The starting design is a nanobody of 126 residues, modelled against the large ribosomal subunit protein uL29 from Bacteroidota. Nothing here was measured: the structures and the effects of substitutions all come from computational prediction.

Target sequence: MTIKETKEEIRGLDDAALATKIAEQQTALQRLKFSHAISQIENPSSIRDAKRMVARLKTEQTARQIAKSK

Starting nanobody, numbered sequentially along the chain rather than by an antibody scheme: DVQLVESGGGLVQAGGSLRVSCAASGRTSSIYVTGWFRQAPGKEREFVAAIDLFLFRTYYADSVKGRFTISRDSAKNTVYLQMNSLKPEDTAVYYCAANLNVENLNPRREENYNYWGQGTQVTVSS

Predicted structure:
């Protein structure tokens, strides 16, 4: 996906859906880390990329909270 | 439970374009990857394209790169496959599939998909 497509997908989530997506992404990341620790997963760089995606989602959530405080 | 319904298949001339759609319903927030596969008569089902909302990535089979584009409308829970520069070799039943489990990360492997649609026929005439 392009940077623009990724931003549109994230911005298309309302606040409740964004919170749910963050929780689901973190749970899935934890499962992926566990699977890798048990046996080498096919593409270990996915763990780093998933961490980055959680960070991007949290950045959007924080930006919305800041906008509401103003 | 996830239900997937493909639509938009049909007959098109070689060099033409067609867009197929995959509408998802049910537990759609649990879908991490939506993939397109195709099966021609007498052949094994093969990977075409996928959109991954866990890693926010798209994937294409080499045979369709540059001709096909996968995209999504999040408001409609619908995934599209835009097929341009169609060839007779693209004639197949096109299936969409959903993967709800990120531990199975290879989107090209059909065994990693939990739910499947019934398919839509695409026929490309010469």
């Amino acid at each position: 996906m392009t940077i623009k497509e990724t931003k549109e997908e994230i911005r298309g989530l309302d606040d409740a859906a964004l919170a749910t997506k963050i929780a689901e992404q973190q749970t899935a990341l934890q499962r992926l880390k566990f699977s890798h620790a048990i046996s080498q997963i096919e593409n270990p760089s996915s763990i780093r990329d998933a961490k980055r995606m959680v960070a991007r989602l949290k950045t959007e959530q924080t930006a919305r909270q800041i906008a509401k405080s103003k | 439970d996830v239900q997937l319904v493909e639509s938009g298949g049909g007959l098109v001339q070689a060099g033409g374009s067609l867009r197929v759609s995959c509408a998802a319903s049910g537990r759609t927030s649990s879908i991490y990857v939506t993939g397109w596969f195709r099966q021609a008569p007498g052949k094994e089902r093969e990977f075409v394209a996928a959109i991954d909302l866990f890693l926010f990535r798209t994937y294409y089979a080499d045979s369709v790169k540059g001709r096909f584009t996968i995209s999504r409308d999040s408001a409609k829970n619908t995934v599209y496959l835009q097929m341009n520069s169609l060839k007779p070799e693209d004639t197949a039943v096109y299936y969409c599939a959903a993967n709800l489990n990120v531990e199975n990360l290879n989107p090209r492997r059909e065994e990693n998909y939990n739910y499947w649609g019934q398919g839509t026929q695409v026929t490309v005439s010469s």

The nanobody lies across a mostly helical surface, with CDR2 making most of the contacts. Its I51, L53, F56 and T58 gather around the target's M1, while F54 and L55 reach toward the target's A50. Y32 of CDR1 rests on the target's A28, and CDR3 runs from there past the target's R31 and L32 to the loop bearing E42. Nanobody arginines R57, R72 and R109 form salt bridges with the target's D49, E9 and E42, respectively. Each substitution below is made in the nanobody, on the best design so far.

The first mutant, L55M, replaces a CDR2 leucine that packs against the target's S46, D49 and A50. Its predicted binding outlook is strongly negative. Methionine keeps D49 and A50 but loses S46, and the neighbouring F54 comes off the target's L32. New polar contacts elsewhere do not compensate. A branched leucine probably fills this site better than a slender, flexible chain.

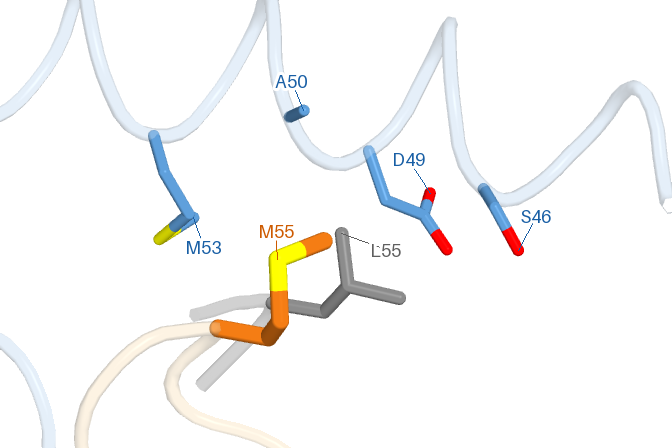
L55M beside the target's S46, D49, A50 and M53, with the old side chain gray, the new one orange and target residues blue. In every panel, a dashed line is a polar contact in that particular model; the text goes by what most predictions agree on, which may be fewer bonds.

V102P changes a CDR3 valine that rests on the target's A28. The proline form is predicted to perform on a par with the starting design, which is retained. Proline covers the same alanine, suggesting that either compact nonpolar side chain will serve.

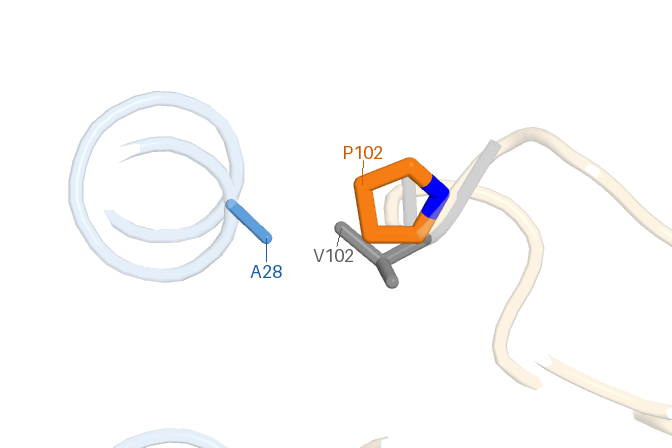
V102P next to the target's A28.

L53T alters a CDR2 leucine that lies against the target's M1 and E9 and hydrogen-bonds through its backbone to K21. With threonine, the nanobody is expected to grip the target less well. The backbone bond survives, but both packing contacts go. Threonine is probably too short and polar to cover the methionine and the aliphatic stem of the glutamate.

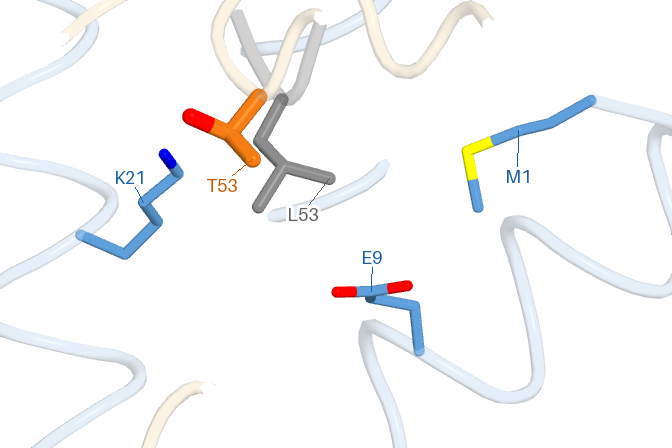
L53T with the target's M1, E9 and K21.

L53W/L105F enlarges the same leucine together with one in CDR3 that contacts the target's L32. The modelled complex is much less stable. W53 makes backbone hydrogen bonds to the target's K21 and Q25 but no longer packs on M1 or E9, and F105 leaves L32 to graze S46. The nanobody's R109 also loses its salt bridge. Neither ring seems to fit where leucine did, though their separate costs are unknown.

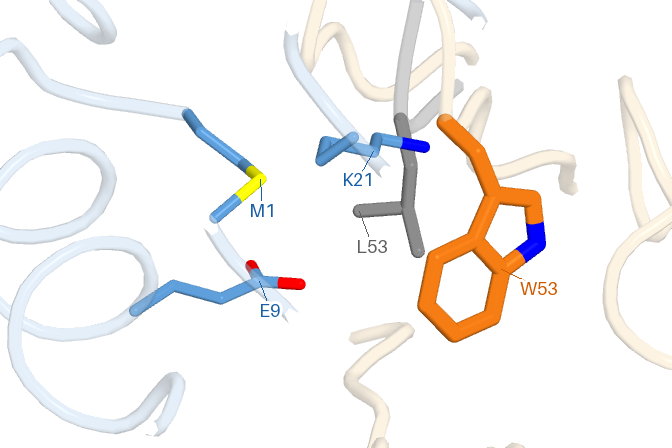
L53W, from the double mutant, with the target's M1, E9 and K21.

I51T puts a hydroxyl-bearing residue in place of a CDR2 isoleucine that packs against the target's M1. The prediction is far worse than for the starting design. Threonine hardly reaches the methionine, and the nanobody's L53 loses its contact with the target's E9. A smaller, more polar residue may leave this part of the loop poorly supported.

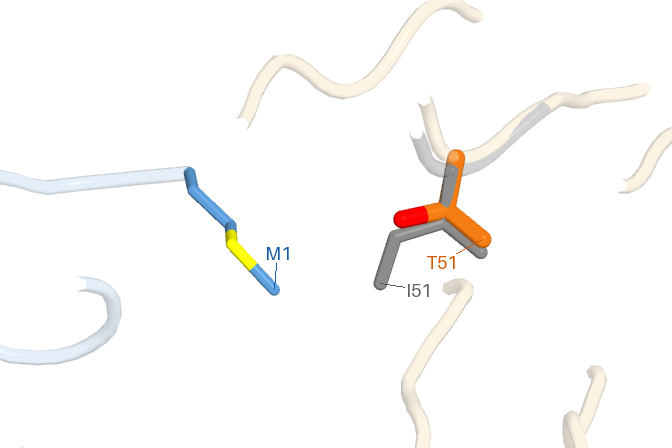
I51T near the target's M1.

Y32L exchanges the CDR1 tyrosine that sits on the target's A28. The expected effect on affinity is beneficial, and this mutant becomes the best design so far. Leucine itself only brushes A28, but the nanobody's F54 gains the target's L29, V102 gains R31, and S74 hydrogen-bonds to the backbone of G12. Hydrogen bonds from the nanobody's T58 and N106 are lost. Removing the large ring may let neighbouring loops settle closer.

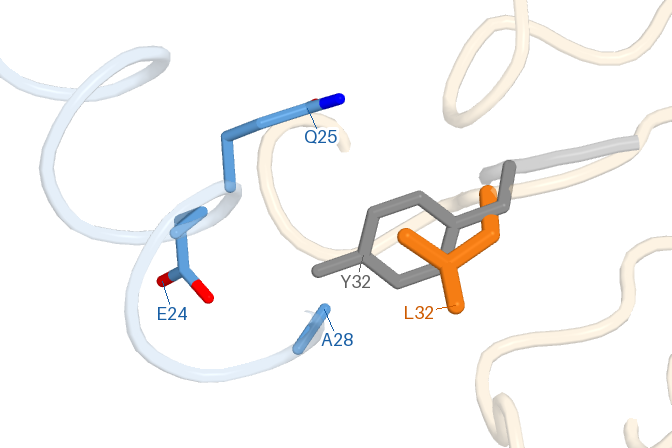
Y32L facing the target's E24, Q25 and A28.

F54Y/N106S changes one residue each in CDR2 and CDR3. F54 contacts the target's Q25, A28, L29, L32 and A50, with a backbone hydrogen bond to Q25, whereas N106 now scarcely meets the target's E42. The computed binding outlook is strongly negative, and no reliable arrangement of the complex emerges. Tyrosine's hydroxyl could be hard to bury in this largely nonpolar pocket, but the serine may also contribute.

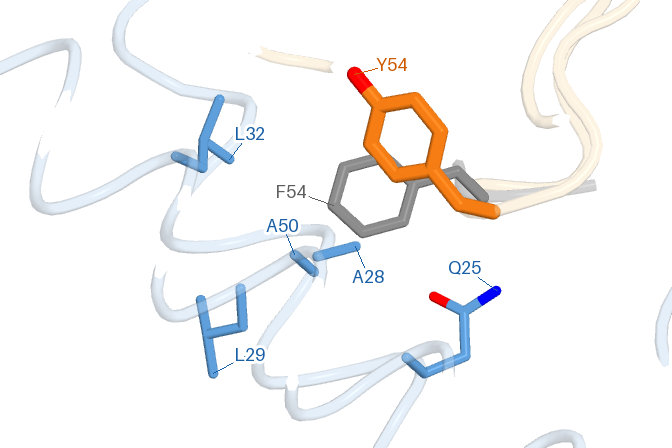
F54Y, from the double mutant, among the target's Q25, A28, L29, L32 and A50.

F54I changes only the phenylalanine in that pocket. The isoleucine form is predicted to perform far worse than the best design so far, and it cannot be placed on the target with confidence. Hydrophobicity alone appears insufficient: a short, branched side chain probably cannot span the surface that the flat ring covers.

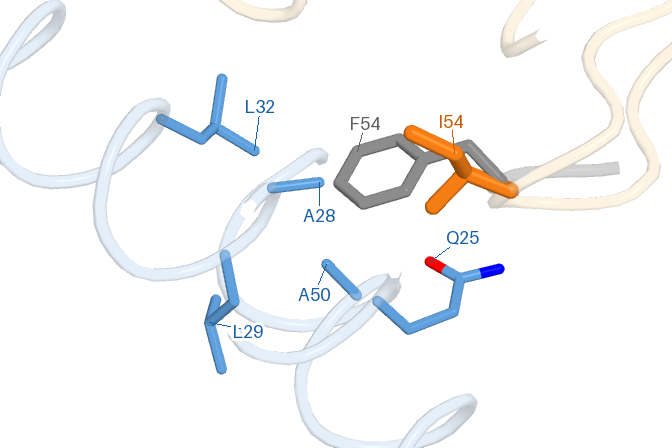
F54I with the target's Q25, A28, L29, L32 and A50.

D52S removes the charge from a CDR2 aspartate that has only marginal contact with the target's M1. The nanobody's predicted grip weakens. Serine is just as peripheral, and elsewhere the nanobody regains the N106 hydrogen bond while losing that of S74. These contacts do not readily explain the decline; the aspartate may help hold the loop's shape.

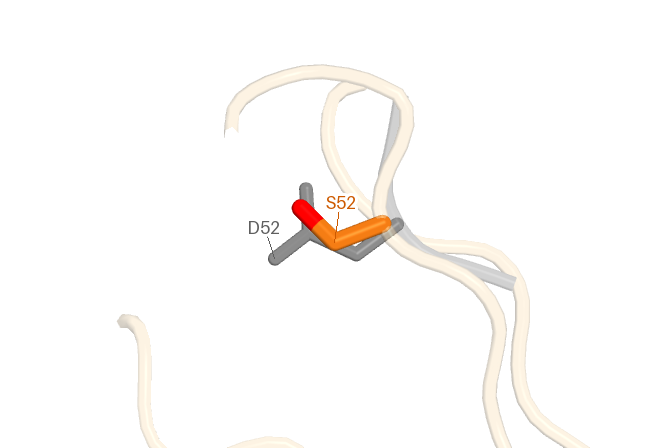
D52S, with no target residue close enough to be drawn.

I51W brings a large aromatic residue to the position where isoleucine meets the target's M1. The resulting complex is computed to be more stable, and W51 is carried forward with L32. Tryptophan packs against the target's M1, E5 and E9 and hydrogen-bonds to E9. The nanobody's T58 recovers its bond to the M1 backbone, while S74 loses its bond to G12. In this setting, the gain may come from an indole that offers both a broad nonpolar face and a hydrogen-bond donor.

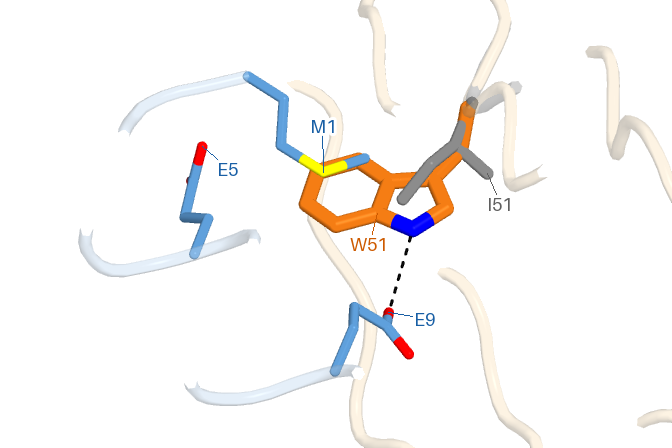
I51W beside the target's M1, E5 and E9.

D52M substitutes a long nonpolar chain for the aspartate at the fringe of the target's M1. The prediction falls far below the best design so far, with no trustworthy binding pose. Since serine also fares poorly here, the aspartate plausibly matters to the conformation of CDR2, although the target contacts cannot establish this.

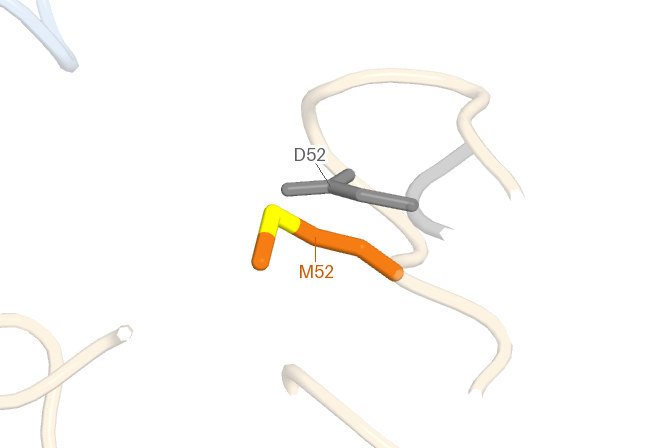
D52M, shown without target residues because none lies near enough.

V102P/L105Q changes two CDR3 residues. At this stage V102 touches the target's A28, R31 and L32, and L105 touches that same L32. The predicted effect on affinity is beneficial, and both substitutions join the best design so far. P102 keeps A28 and R31. Q105 packs against the target's I41 and N43 and hydrogen-bonds to S46 and to the backbone of E42 and N43, while the nanobody's L32 settles onto A28. An amide suits the exposed backbone of a loop, and V102P alone was neutral earlier, so glutamine is the likelier source of the gain. It is not tested alone, however.

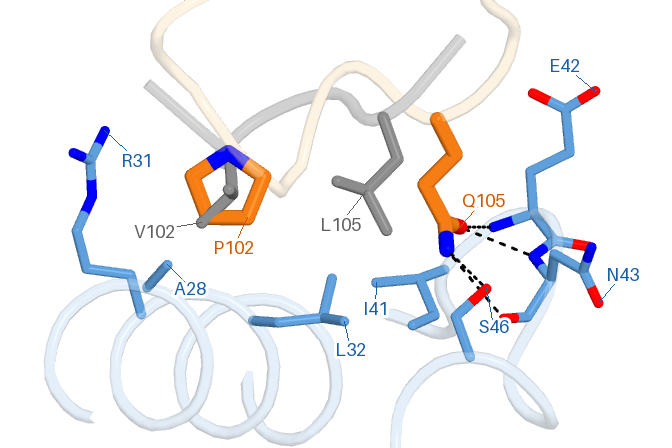
V102P/L105Q with the target's A28, R31, L32, I41, E42, N43 and S46.

W51L replaces the tryptophan that covers the target's M1, E5 and E9. The computed binding outlook is neutral, and tryptophan stays. Leucine makes only slight contact with M1, and T58 loses its hydrogen bond. However, the nanobody's S74 again bonds to the target's G12, and P102 picks up the target's L32, which may offset those losses.

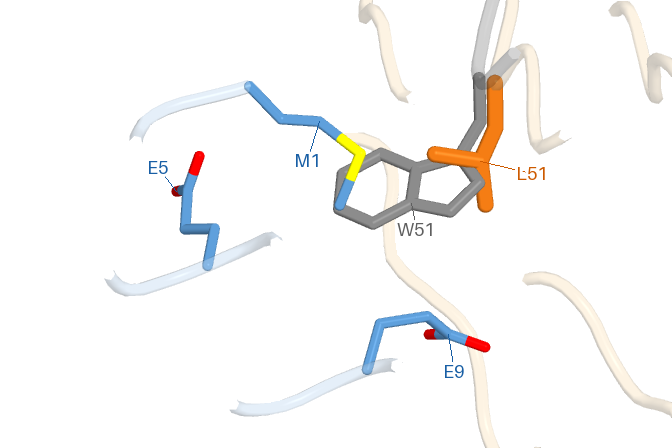
W51L near the target's M1, E5 and E9.

W51I restores the original residue in place of the same tryptophan. This form is also predicted to perform on a par with the best design so far, which remains unchanged. Isoleucine packs on the target's M1, and the T58 hydrogen bond is again traded for that of S74. Tryptophan's earlier advantage thus seems to depend on context: with the altered CDR3, several sizeable hydrophobic residues serve about equally.

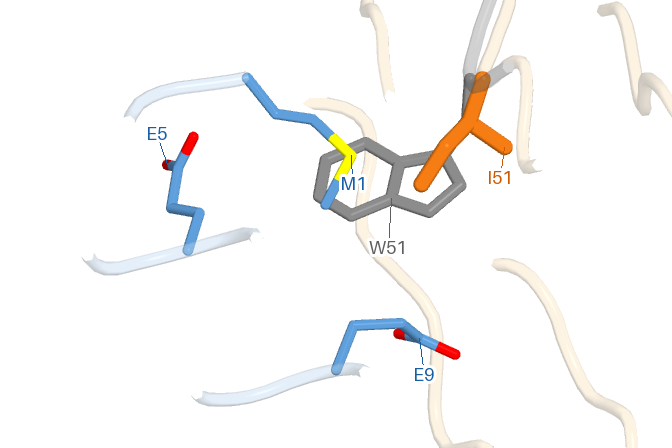
W51I with the target's M1, E5 and E9.

F54A strips away the ring lodged among the target's Q25, A28, L29, L32 and A50. The nanobody is expected to hold the target far more weakly, and no dependable pose is found. A methyl group would leave the pocket mostly empty, consistent with the ring acting as an anchor.

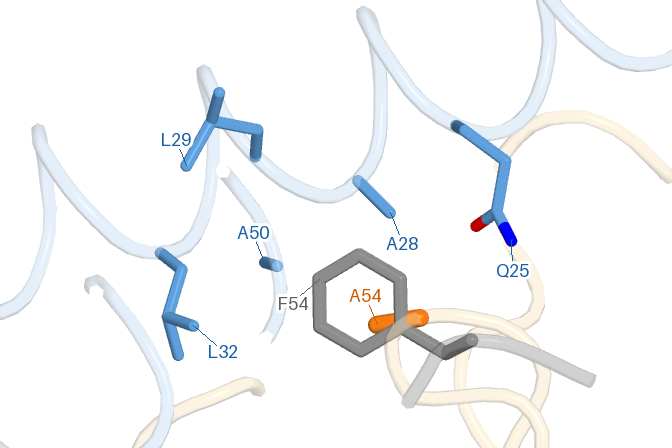
F54A among the target's Q25, A28, L29, L32 and A50.

L32I/R109T changes the nanobody leucine resting on the target's A28 and the CDR3 arginine paired with the target's E42. The modelled complex is much less stable. I32 leaves A28 and only skims K21 and E24, while T109 makes no lasting contact. In CDR3, N101 and P102 let go of the target's R31, and Q105 of I41. The lost salt bridge and the altered branching are both plausible causes, and this mutant cannot separate them.

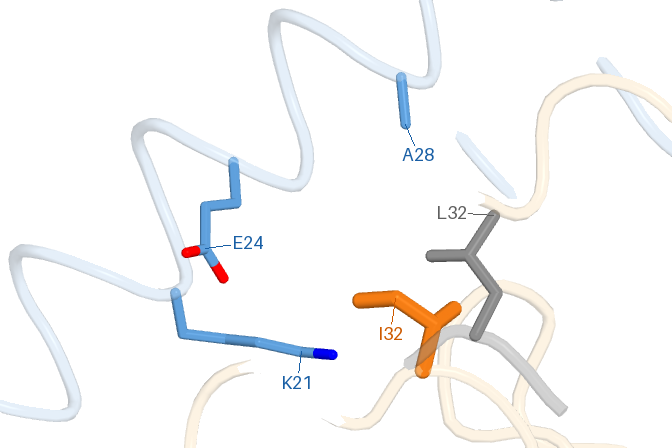
L32I, from the double mutant, with the target's K21, E24 and A28.

F54L puts leucine in the pocket that phenylalanine fills between the target's Q25, A28, L29, L32 and A50. The prediction is far worse than for the best design so far. Leucine retains only A50, and the nanobody's W51, L53 and L55 each lose a contact, while its S29 meets the target's T20 and K21. The whole nanobody seems to shift when the ring is missing.

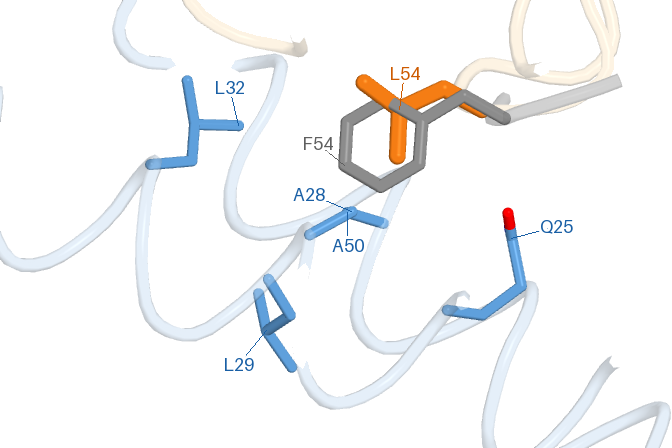
F54L with the target's Q25, A28, L29, L32 and A50.

S30G removes the side chain of a CDR1 serine that lies just within reach of the target's E24. No effect on affinity is expected, and serine is kept. Glycine is equally remote, so this edge position probably contributes little.

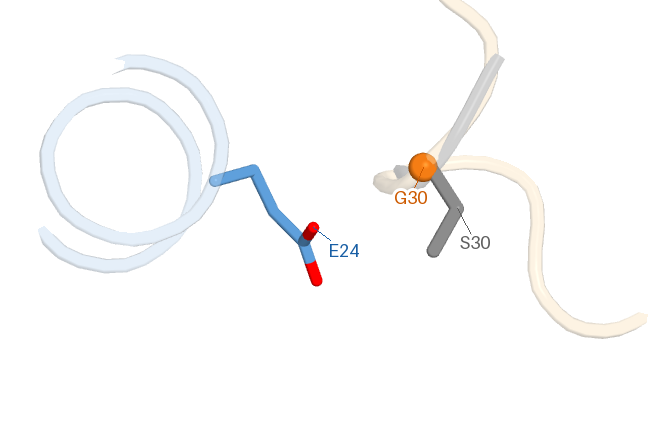
S30G near the target's E24.

L53Q/E103D changes the CDR2 leucine that packs on the target's E9 and the CDR3 glutamate that now forms a salt bridge with the target's R31. The predicted binding outlook is strongly negative. D103 preserves the bridge and adds a hydrogen bond to the target's S35. Q53 keeps its backbone bond to K21 but loses E9, and the nanobody's W51 comes away from both E5 and E9. This points toward the glutamine, in keeping with the other replacements of L53, without ruling out the aspartate.

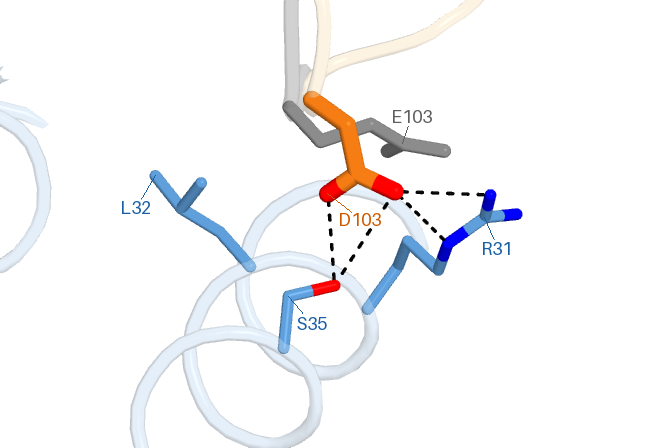
E103D, from the double mutant, with the target's R31, L32 and S35.

The best design overall is Y32L/I51W/V102P/L105Q. It is predicted to bind far better than the starting design, and its interface is modelled with confidence.

Final sequence: DVQLVESGGGLVQAGGSLRVSCAASGRTSSILVTGWFRQAPGKEREFVAAWDLFLFRTYYADSVKGRFTISRDSAKNTVYLQMNSLKPEDTAVYYCAANLNPENQNPRREENYNYWGQGTQVTVSS

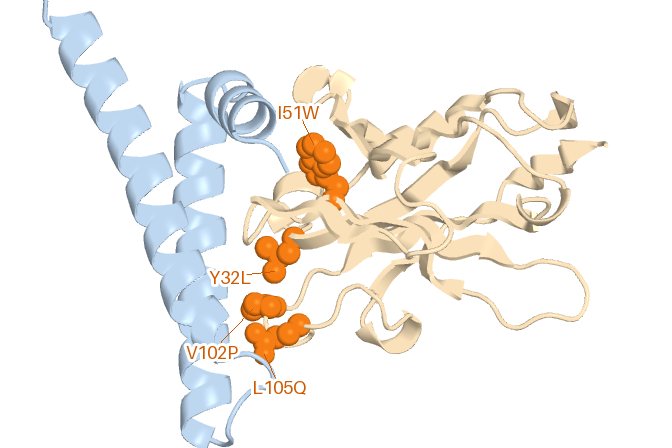
The final complex, with the target pale blue, the nanobody pale orange and the side chains that differ from the start as orange spheres.

Against this target, the predictions favor an interface built around CDR2. They call most clearly for phenylalanine at nanobody position 54, in the pocket lined by the target's Q25, A28, L29, L32 and A50, with leucines on either side at 53 and 55. Position 51 suits a sizeable hydrophobic residue near the target's M1, and 52 is best left as aspartate despite its scant contact. Leucine is preferred to tyrosine at 32. In CDR3, a compact nonpolar residue at 102 covers the target's A28, and glutamine at 105, tested with proline at 102, offers hydrogen bonds to the target's I41–N43 loop.

The favored design also retains the packing of F56 and the salt bridges from R57, R72, E103 and R109 to the target's D49, E9, R31 and E42, although none is tested in isolation. The predictions argue against removing the ring at 54, placing threonine at 51 or 53, using methionine at 55, and assuming that a residue with little target contact is free to change.